# Side-chain replacements in a nanobody against an S24 family peptidase

An aspartate on a helix, with an acidic neighbour on one side and a patch of aliphatic side chains on the other, marks the site studied here on an S24 family peptidase from Phyllobacteriaceae. All structures and outcomes are model predictions, and experiments might show different effects on binding.

Target sequence: MKPDSRRDTSNQVAIPRYAIHASAGGGAVVLSEEVEDYFTVSPDWLGRYLPRGARAGIIEARGDSMEPTIADGDILILNFSIDSSAVNDGGVFVISVDGVLLVKRLQVTVDGHILIRSDNDLYEQEKVTREFADERITVHAKVVWSGGPIRRR

Starting nanobody: QVQLQESGGGSVQAGGSLRLSCVASGSISSINEMDWYRQAPGKQRELVAGIDIIAPTHYGDFVKGRFTISRDNAKNTVYLQMDSLKPEDTAVYYCAARKIRYGRPDTEYWGHGTQVTVSS

The two are predicted to dock like this:
């Protein structure tokens, strides 16, 4: 007997993929409420990158500011269930600064500053006070995985 | 430094609807997430719904499509539309906000709560 053509997903996790529109010149960037697609993965695979029960989502990277870590068009898996300990540990995050949505590497330094870095050395790095960051920077998610087609060059 | 004020609670018959509001004021820049929680007498507080600028809205499992969270950023207000109410939904509903701090623990803010009572 042939089972239902749909796979049994009782022990799998579906990660929604969203459209995000970023503006280089300012203006608000918003996540589309519509899900473009789903990535269905095993809980064991996802657990390598996310705690169990964490809310996850997928977006497509735009631009080259995080090269070579993240290439234009790469798929990013995001952990939305983060807190200050994730930020304190450092890593790559989706943040907003004055309404502009960015993907940046954050590091909290021992002298009380926050380093905001593009992994691409052609971009300037910024160092801001903890107080400035608390007031002007909102952290939305941690990037826990990135990938895309193999680049030929 | 952040104040949250809920309103819109009250009594309703089973199958009815209520709309809760939560107005945020004070130092509200960079608030990461706003949520609704509820607590019935003698029970643990539980998540009803949450909303963030970028992350999709999310709901507790018991909601099953009956409630909708929404946000009006111009008014710094978050709403909870509650439809198809059941007696099991009787609880105090709390608005909460969370701010991620850099090099410090998160800050959580809570409203005073608003009573929702659903009669059978």
């Amino acid at each position: 007997m042939k089972p239902d053509s749909r796979r049994d997903t009782s022990n799998q996790v579906a990660i929604p993929r969203y459209a995000i529109h970023a503006s280089a010149g300012g203006g608000a960037v918003v996540l589309s409420e519509e899900v473009e697609d789903y990535f269905t993965v095993s809980p064991d695979w996802l657990g390598r990158y996310l705690p169990r029960g964490a809310r996850a989502g997928i977006i497509e990277a735009r631009g080259d500011s995080m090269e070579p870590t993240i290439a234009d068009g790469d798929i990013l898996i995001l952990n939305f269930s983060i807190d200050s300990s994730a930020v304190n540990d450092g890593g790559v995050f989706v943040i907003s600064v004055d309404g502009v949505l960015l993907v940046k590497r954050l590091q909290v330094t021992v002298d009380g500053h926050i380093l905001i870095r593009s992994d691409n050395d052609l971009y300037e790095q910024e160092k801001v006070t903890r107080e400035f960051a608390d007031e002007r920077i909102t952290v939305h998610a941690k990037v826990v995985w990135s990938g895309g087609p193999i680049r030929r060059r | 430094q952040v104040q949250l004020q809920e309103s819109g609670g009250g009594s309703v018959q089973a199958g009815g609807s209520l709309r809760l509001s939560c107005v945020a004021s004070g130092s509200i820049s960079s608030i990461n997430e706003m949520d609704w929680y509820r607590q019935a007498p003698g029970k643990q507080r539980e998540l009803v719904a949450g909303i963030d600028i970028i992350a999709p809205t999310h709901y507790g499992d018991f909601v099953k499509g009956r409630f909708t969270i929404s946000r009006d950023n111009a008014k710094n207000t978050v709403y909870l539309q509650m439809d198809s109410l059941k007696p099991e939904d009787t609880a105090v509903y709390y608005c909460a906000a969370r701010k991620i701090r850099y090099g410090r623990p998160d800050t959580e803010y809570w409203g005073h709560g608003t009573q929702v009572t659903v009669s059978s």

Residues are numbered sequentially along each chain, without an antibody numbering scheme. The aspartate is the target's Asp134, which the binder's CDR1 and CDR3 both reached, while CDR2 lay against the target's Tyr18, Leu31, Phe80 and His140. Each set of replacements was made in the binder, on the best design so far, and judged against it.

## S30F

Ser30 in CDR1 hydrogen-bonded to the backbone of the target's Asp134. With phenylalanine there, the design ranked about the same and was not kept. The ring packed on the target's Glu135, and the binder's Lys99 took up the backbone bond, perhaps offsetting the lost hydroxyl.

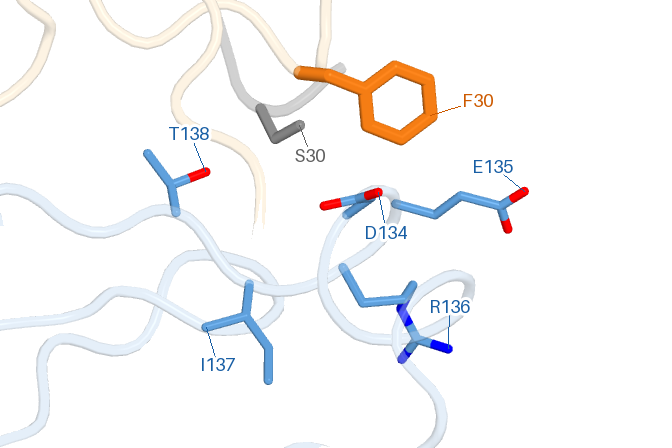
S30F beside the target's Asp134 to Thr138, with the old side chain gray, the new one orange and target residues blue. In every panel, a dashed line is a polar contact in that particular model; only those that persist from model to model count as bonds in the text.

## S29A and P56G

Ser29 in CDR1 hydrogen-bonded to the target's Glu135, and Pro56 in CDR2 packed on its Tyr18, Leu31 and Phe80. The pair came out behind in the prediction. Both smaller residues only grazed the target, so lost hydrogen bonds, lost packing or a looser CDR2 could each be responsible.

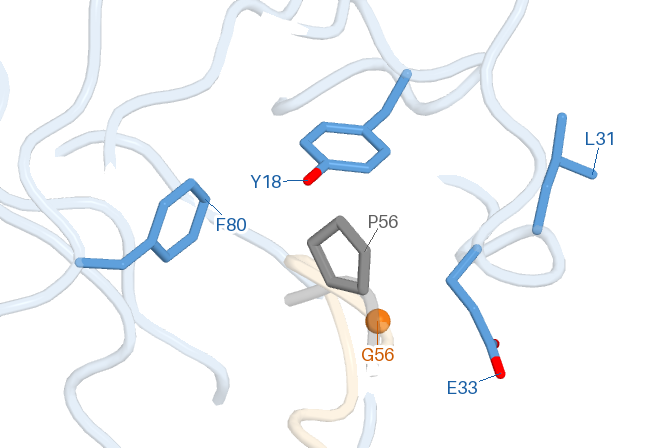
P56G with the target's Tyr18, Leu31, Glu33 and Phe80.

## N32T and I53L

Asn32 in CDR1 bonded to the backbone of the target's Val139, while Ile53 in CDR2 only brushed its His140. The ranking was essentially unchanged, and neither replacement was retained. Leu53 packed on the histidine but Thr32 lost the bond, possibly an even trade.

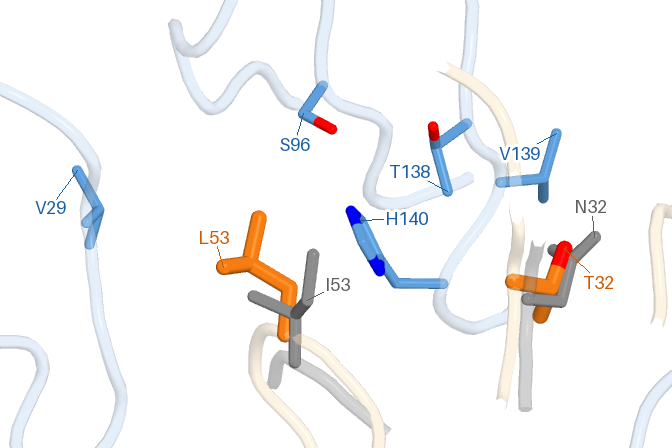
I53L and N32T near the target's Thr138, Val139 and His140.

## I53S and D106P

Ile53 had little contact, whereas Asp106 in CDR3 lay against the target's Asp83 and made several hydrogen bonds with its Ser84. This design ranked far worse, and no reliable pose emerged. Proline lacks both a carboxylate and a backbone NH and might have disrupted those bonds, although the serine may share the blame.

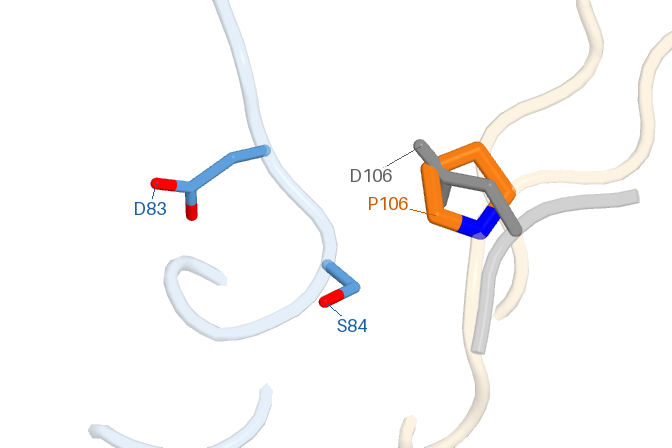
D106P beside the target's Asp83 and Ser84.

## Y102F and R104K

In CDR3, Tyr102 packed on the target's Val87, Ile114, Ala133, Asp134, Ile137 and Val139, and bonded to the Ile137 backbone. The binder's Arg104 formed a salt bridge with the target's Asp134 but lay against its like-charged Arg130. Together the replacements were predicted to improve binding, and both were carried forward.

Phe102 kept all the packing, and its backbone bonded to the target's Asp134. Lys104 lost the salt bridge and no longer packed on that arginine, though it stayed close. The largely nonpolar pocket may prefer a ring without a hydroxyl, or lysine may have eased crowding between the positive charges; the two were not tested separately.

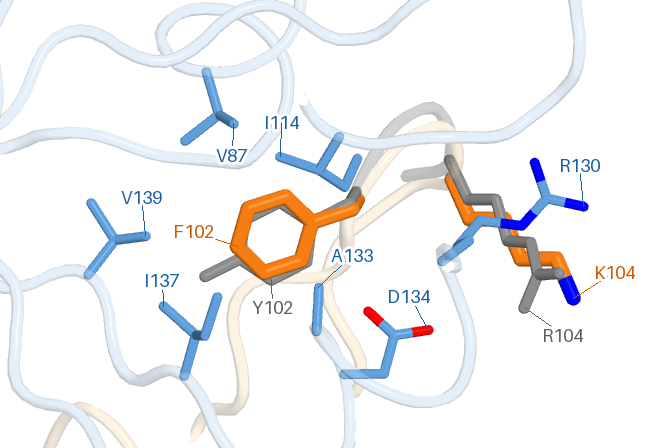
Y102F and R104K among the target's Val87, Ile114, Arg130, Asp134 and Ile137.

## H58N

His58 in CDR2 packed on the target's Arg55. Asparagine proved inferior by the score. It hardly reached the arginine, which also lost its salt bridge with the binder's Glu33, suggesting that the ring helped hold it in place.

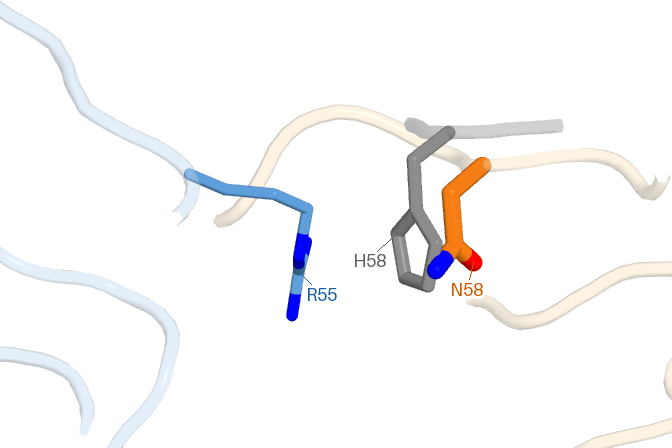
H58N next to the target's Arg55.

## K99N

Lys99 in CDR3 now packed on the target's Asp134 and bonded to its backbone. The replacement was predicted to diminish binding. Asn99 made no lasting contact, probably because it was too short, and it offered no positive charge to this acidic stretch.

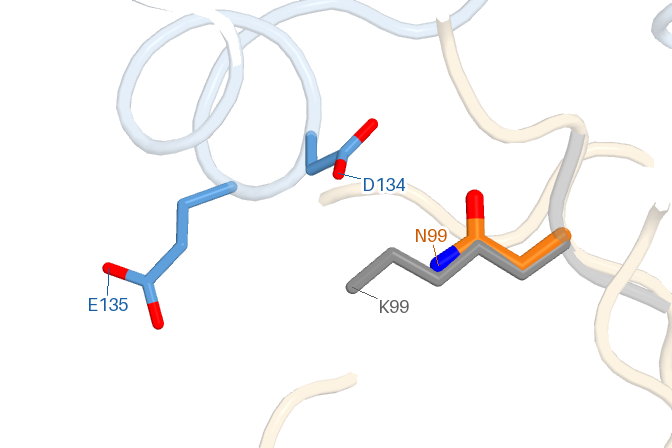
K99N near the target's Asp134 and Glu135.

## S30T and D52N

Ser30 still bonded to the backbone of the target's Asp134, and Asp52 in CDR2 bonded to its His140. The pair came out ahead in the prediction and became the best design so far.

Thr30 preserved the bond and added packing on the target's Glu135, Arg136 and Ile137, while Asn52 had no consistent contact. A methyl group gained without sacrificing the hydroxyl is a plausible explanation, but removing the charge at binder position 52 could also have helped.

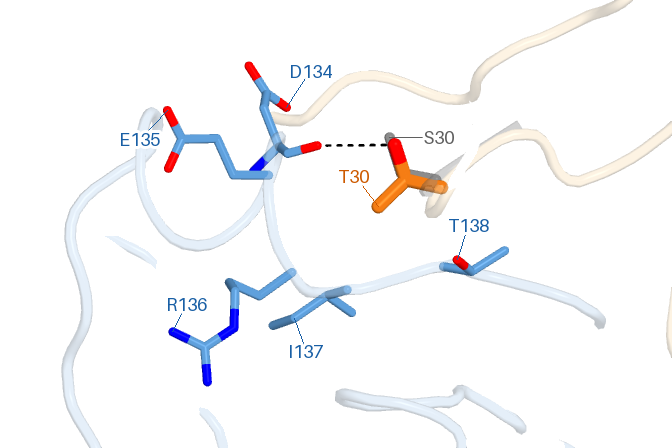
S30T along the target's Asp134 to Thr138.

## N32R

Asn32 by now only skimmed the target's Thr138 and Val139. Arginine ranked worse, despite bonding to the backbone of the target's Phe80, Val139 and His140. It brought a positive charge near the target's Arg55, and the binder's Arg98 lost its bond to the target's Ile82 backbone; these costs may have outweighed the new bonds.

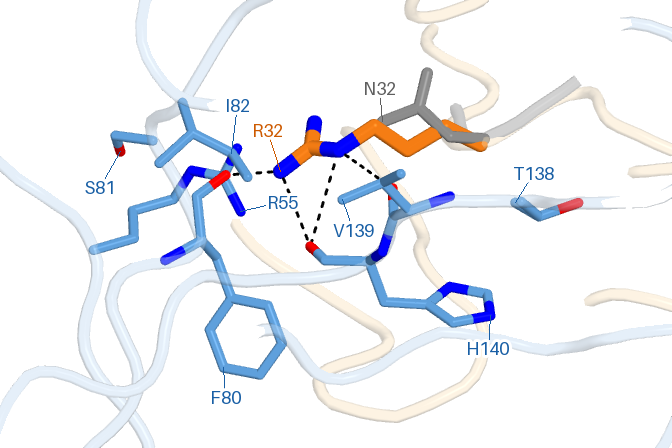
N32R among the target's Arg55, Phe80, Ile82, Val139 and His140.

## S29E and G103V

Through their backbones, Ser29 bonded to the target's Thr138 and Gly103 in CDR3 to its Asn88. The combination was predicted to impair binding. Glu29 kept its bond, but Val103 lay against the target's Arg130, Glu131 and Asp134 instead, and the binder's Lys104 lost its bond to the target's Ser84. Valine may have distorted the loop, though added negative charge near an acidic surface is another candidate.

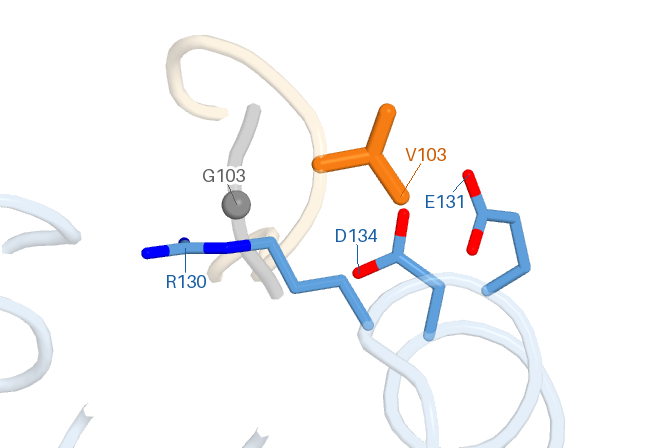
G103V by the target's Arg130, Glu131 and Asp134, with the old binder laid onto the new pose.

## S29R

Ser29 again began with its backbone bond to the target's Thr138. Arginine left the ranking about level and was not adopted. It formed a salt bridge with the target's Asp98 but approached its Arg136, so attraction and repulsion may have cancelled.

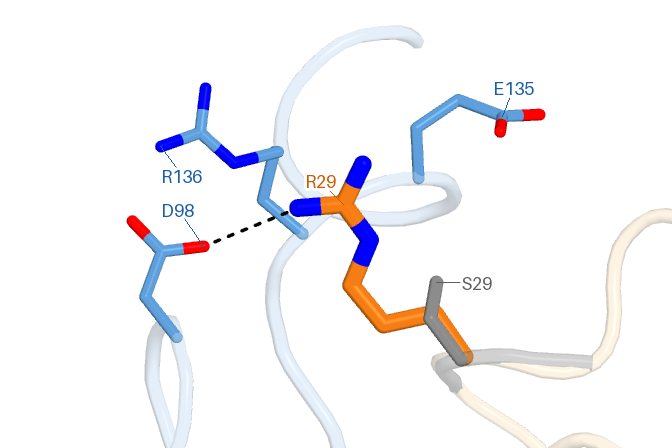
S29R with the target's Asp98, Glu135 and Arg136.

## I100G

Ile100 in CDR3 packed on the target's Ile82, Asp83, Ser84 and Val139. The glycine design fell behind in the prediction. That packing all but vanished, and the binder's Arg98 and Arg101 lost a hydrogen bond and a salt bridge respectively. The isoleucine probably both filled space and steadied the loop.

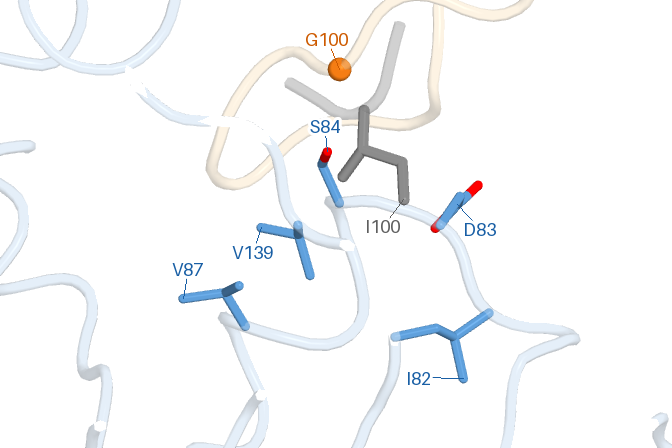
I100G facing the target's Ile82, Asp83, Ser84, Val87 and Val139.

## A55F and F102E

Ala55 in CDR2 rested on the target's Phe80, and Phe102 filled the pocket around its Val87 and Ile114. The design was far inferior by the score and could not be placed with confidence. Burying a carboxylate among nonpolar residues would be costly, and a large ring might not fit at binder position 55, but neither cause was isolated.

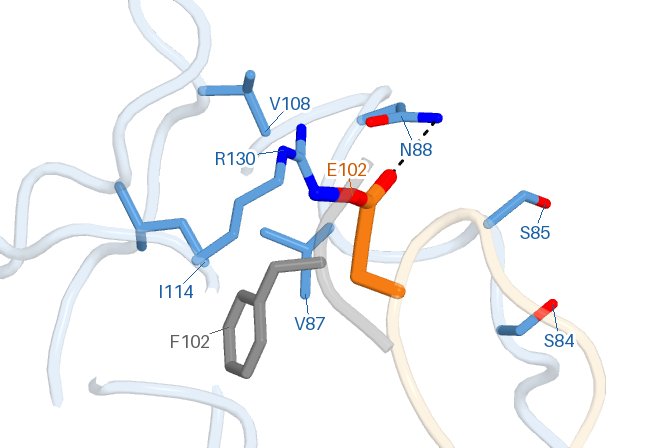
F102E near the target's Val87, Asn88, Ile114 and Arg130.

## T30K and N32L

Thr30 bonded to the backbone of the target's Asp134 and packed on the next three residues, while Asn32 made only glancing contact. The pair was predicted to impair binding greatly. Lys30 bonded to the target's Glu135 backbone instead and lost the Ile137 packing, Leu32 packed on the target's His140, and the binder's Ser29 lost its backbone bond. CDR1 may have shifted, although these modest changes do not fully explain so large a drop.

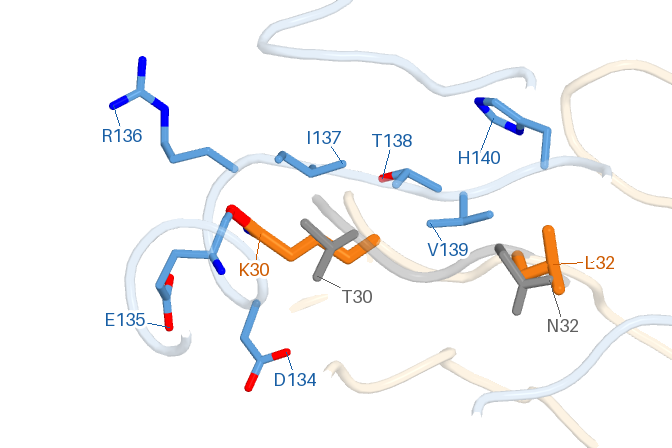
T30K and N32L along the target's Asp134 to His140.

## R101F

Arg101 in CDR3 packed on the target's Asp134 and formed a salt bridge with it. Phenylalanine ranked worse. The ring still touched the aspartate but could not pair with its charge, which suggests that bulk alone was insufficient.

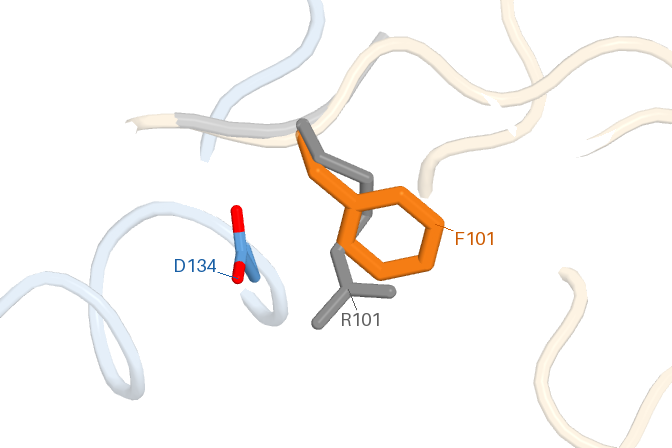
R101F beside the target's Asp134.

## A55G

Ala55 packed on the target's Phe80. Glycine was predicted to boost binding and was carried forward. Gly55 itself only brushed the target's Leu31, but the binder's Asn52 now packed on the target's Phe80 and bonded to its His140 backbone, and the binder's Ser29 regained a bond to the target's Glu135 backbone. Although Ile53 and Ile54 of the binder each lost a contact, the extra room or flexibility may have let CDR2 settle more favorably.

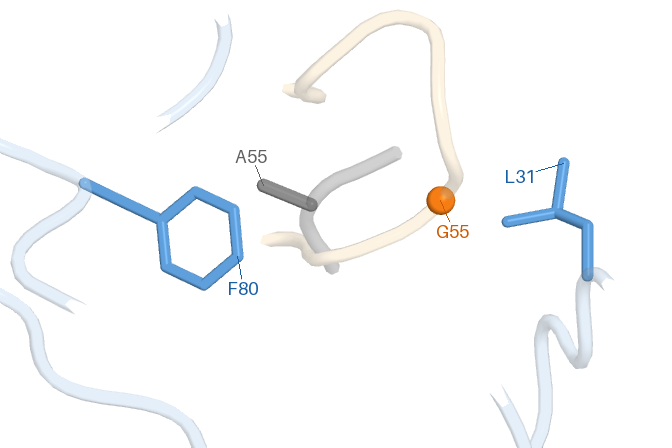
A55G with the target's Leu31 and Phe80.

## S29R with Gly55 in place

Ser29 now bonded to both the target's Glu135 backbone and its Thr138. Arginine again made no appreciable difference to the ranking, and serine stayed. Arg29 kept the Thr138 bond, formed a salt bridge with the target's Asp98 and packed against its like-charged Arg136, apparently another balanced exchange.

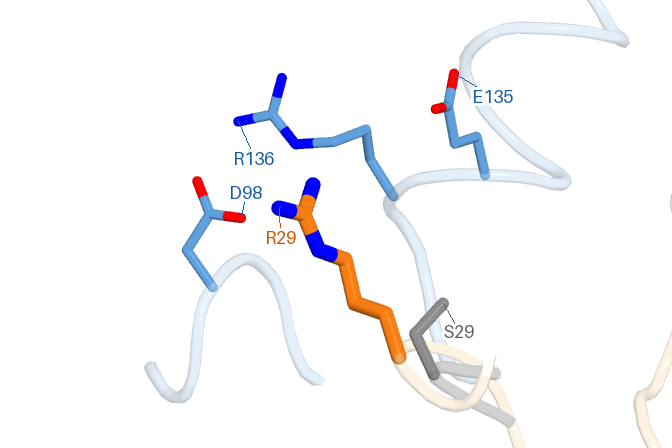
S29R near the target's Asp98, Glu135 and Arg136.

## S30T, D52N, A55G, Y102F and R104K together

These replacements made up the best design overall, which ranked far better than the starting nanobody and had a confidently predicted interface.

Final sequence: QVQLQESGGGSVQAGGSLRLSCVASGSISTINEMDWYRQAPGKQRELVAGINIIGPTHYGDFVKGRFTISRDNAKNTVYLQMDSLKPEDTAVYYCAARKIRFGKPDTEYWGHGTQVTVSS

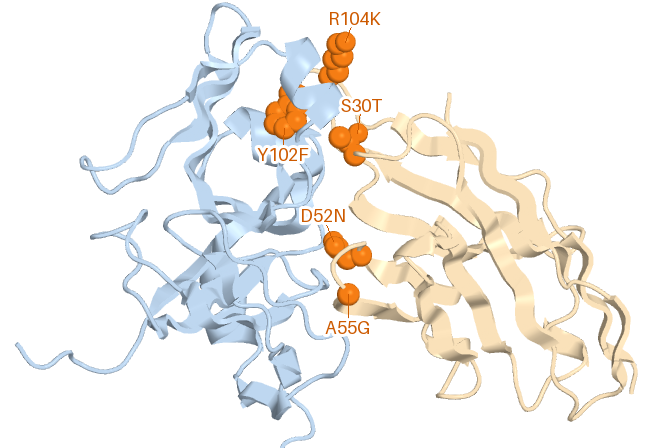
The final complex, with the target pale blue, the binder pale orange and side chains that differ from the start as orange spheres.

For this target, the predictions favored an interface centered on CDR3: a nonpolar aromatic ring at binder position 102 in the pocket lined by the target's Val87, Ile114, Ile137 and Val139, a branched hydrophobe at 100, and long basic side chains at 99 and 101 near the target's Asp134. Gly103, Lys104 and Asp106 of the binder accompanied these, bonding to the target's Asn88 and Ser84, though none was tested alone.

In CDR1, the favored arrangement was threonine at 30 against the end of the target's helix and a modest polar residue at 32, while position 29 tolerated arginine without gain. In CDR2, it was glycine at 55, Asn52, Ile54 and Pro56 covering the target's aromatic and leucine side chains, and the His58 ring against the target's Arg55.

The predictions argued against trimming the binder's Lys99, Ile100 or His58, removing the charge at 101, or placing arginine at 32. The largest losses came from paired replacements, so glutamate at 102, phenylalanine at 55, proline at 106, serine at 53, lysine at 30 and leucine at 32 remain suspects rather than individually established causes.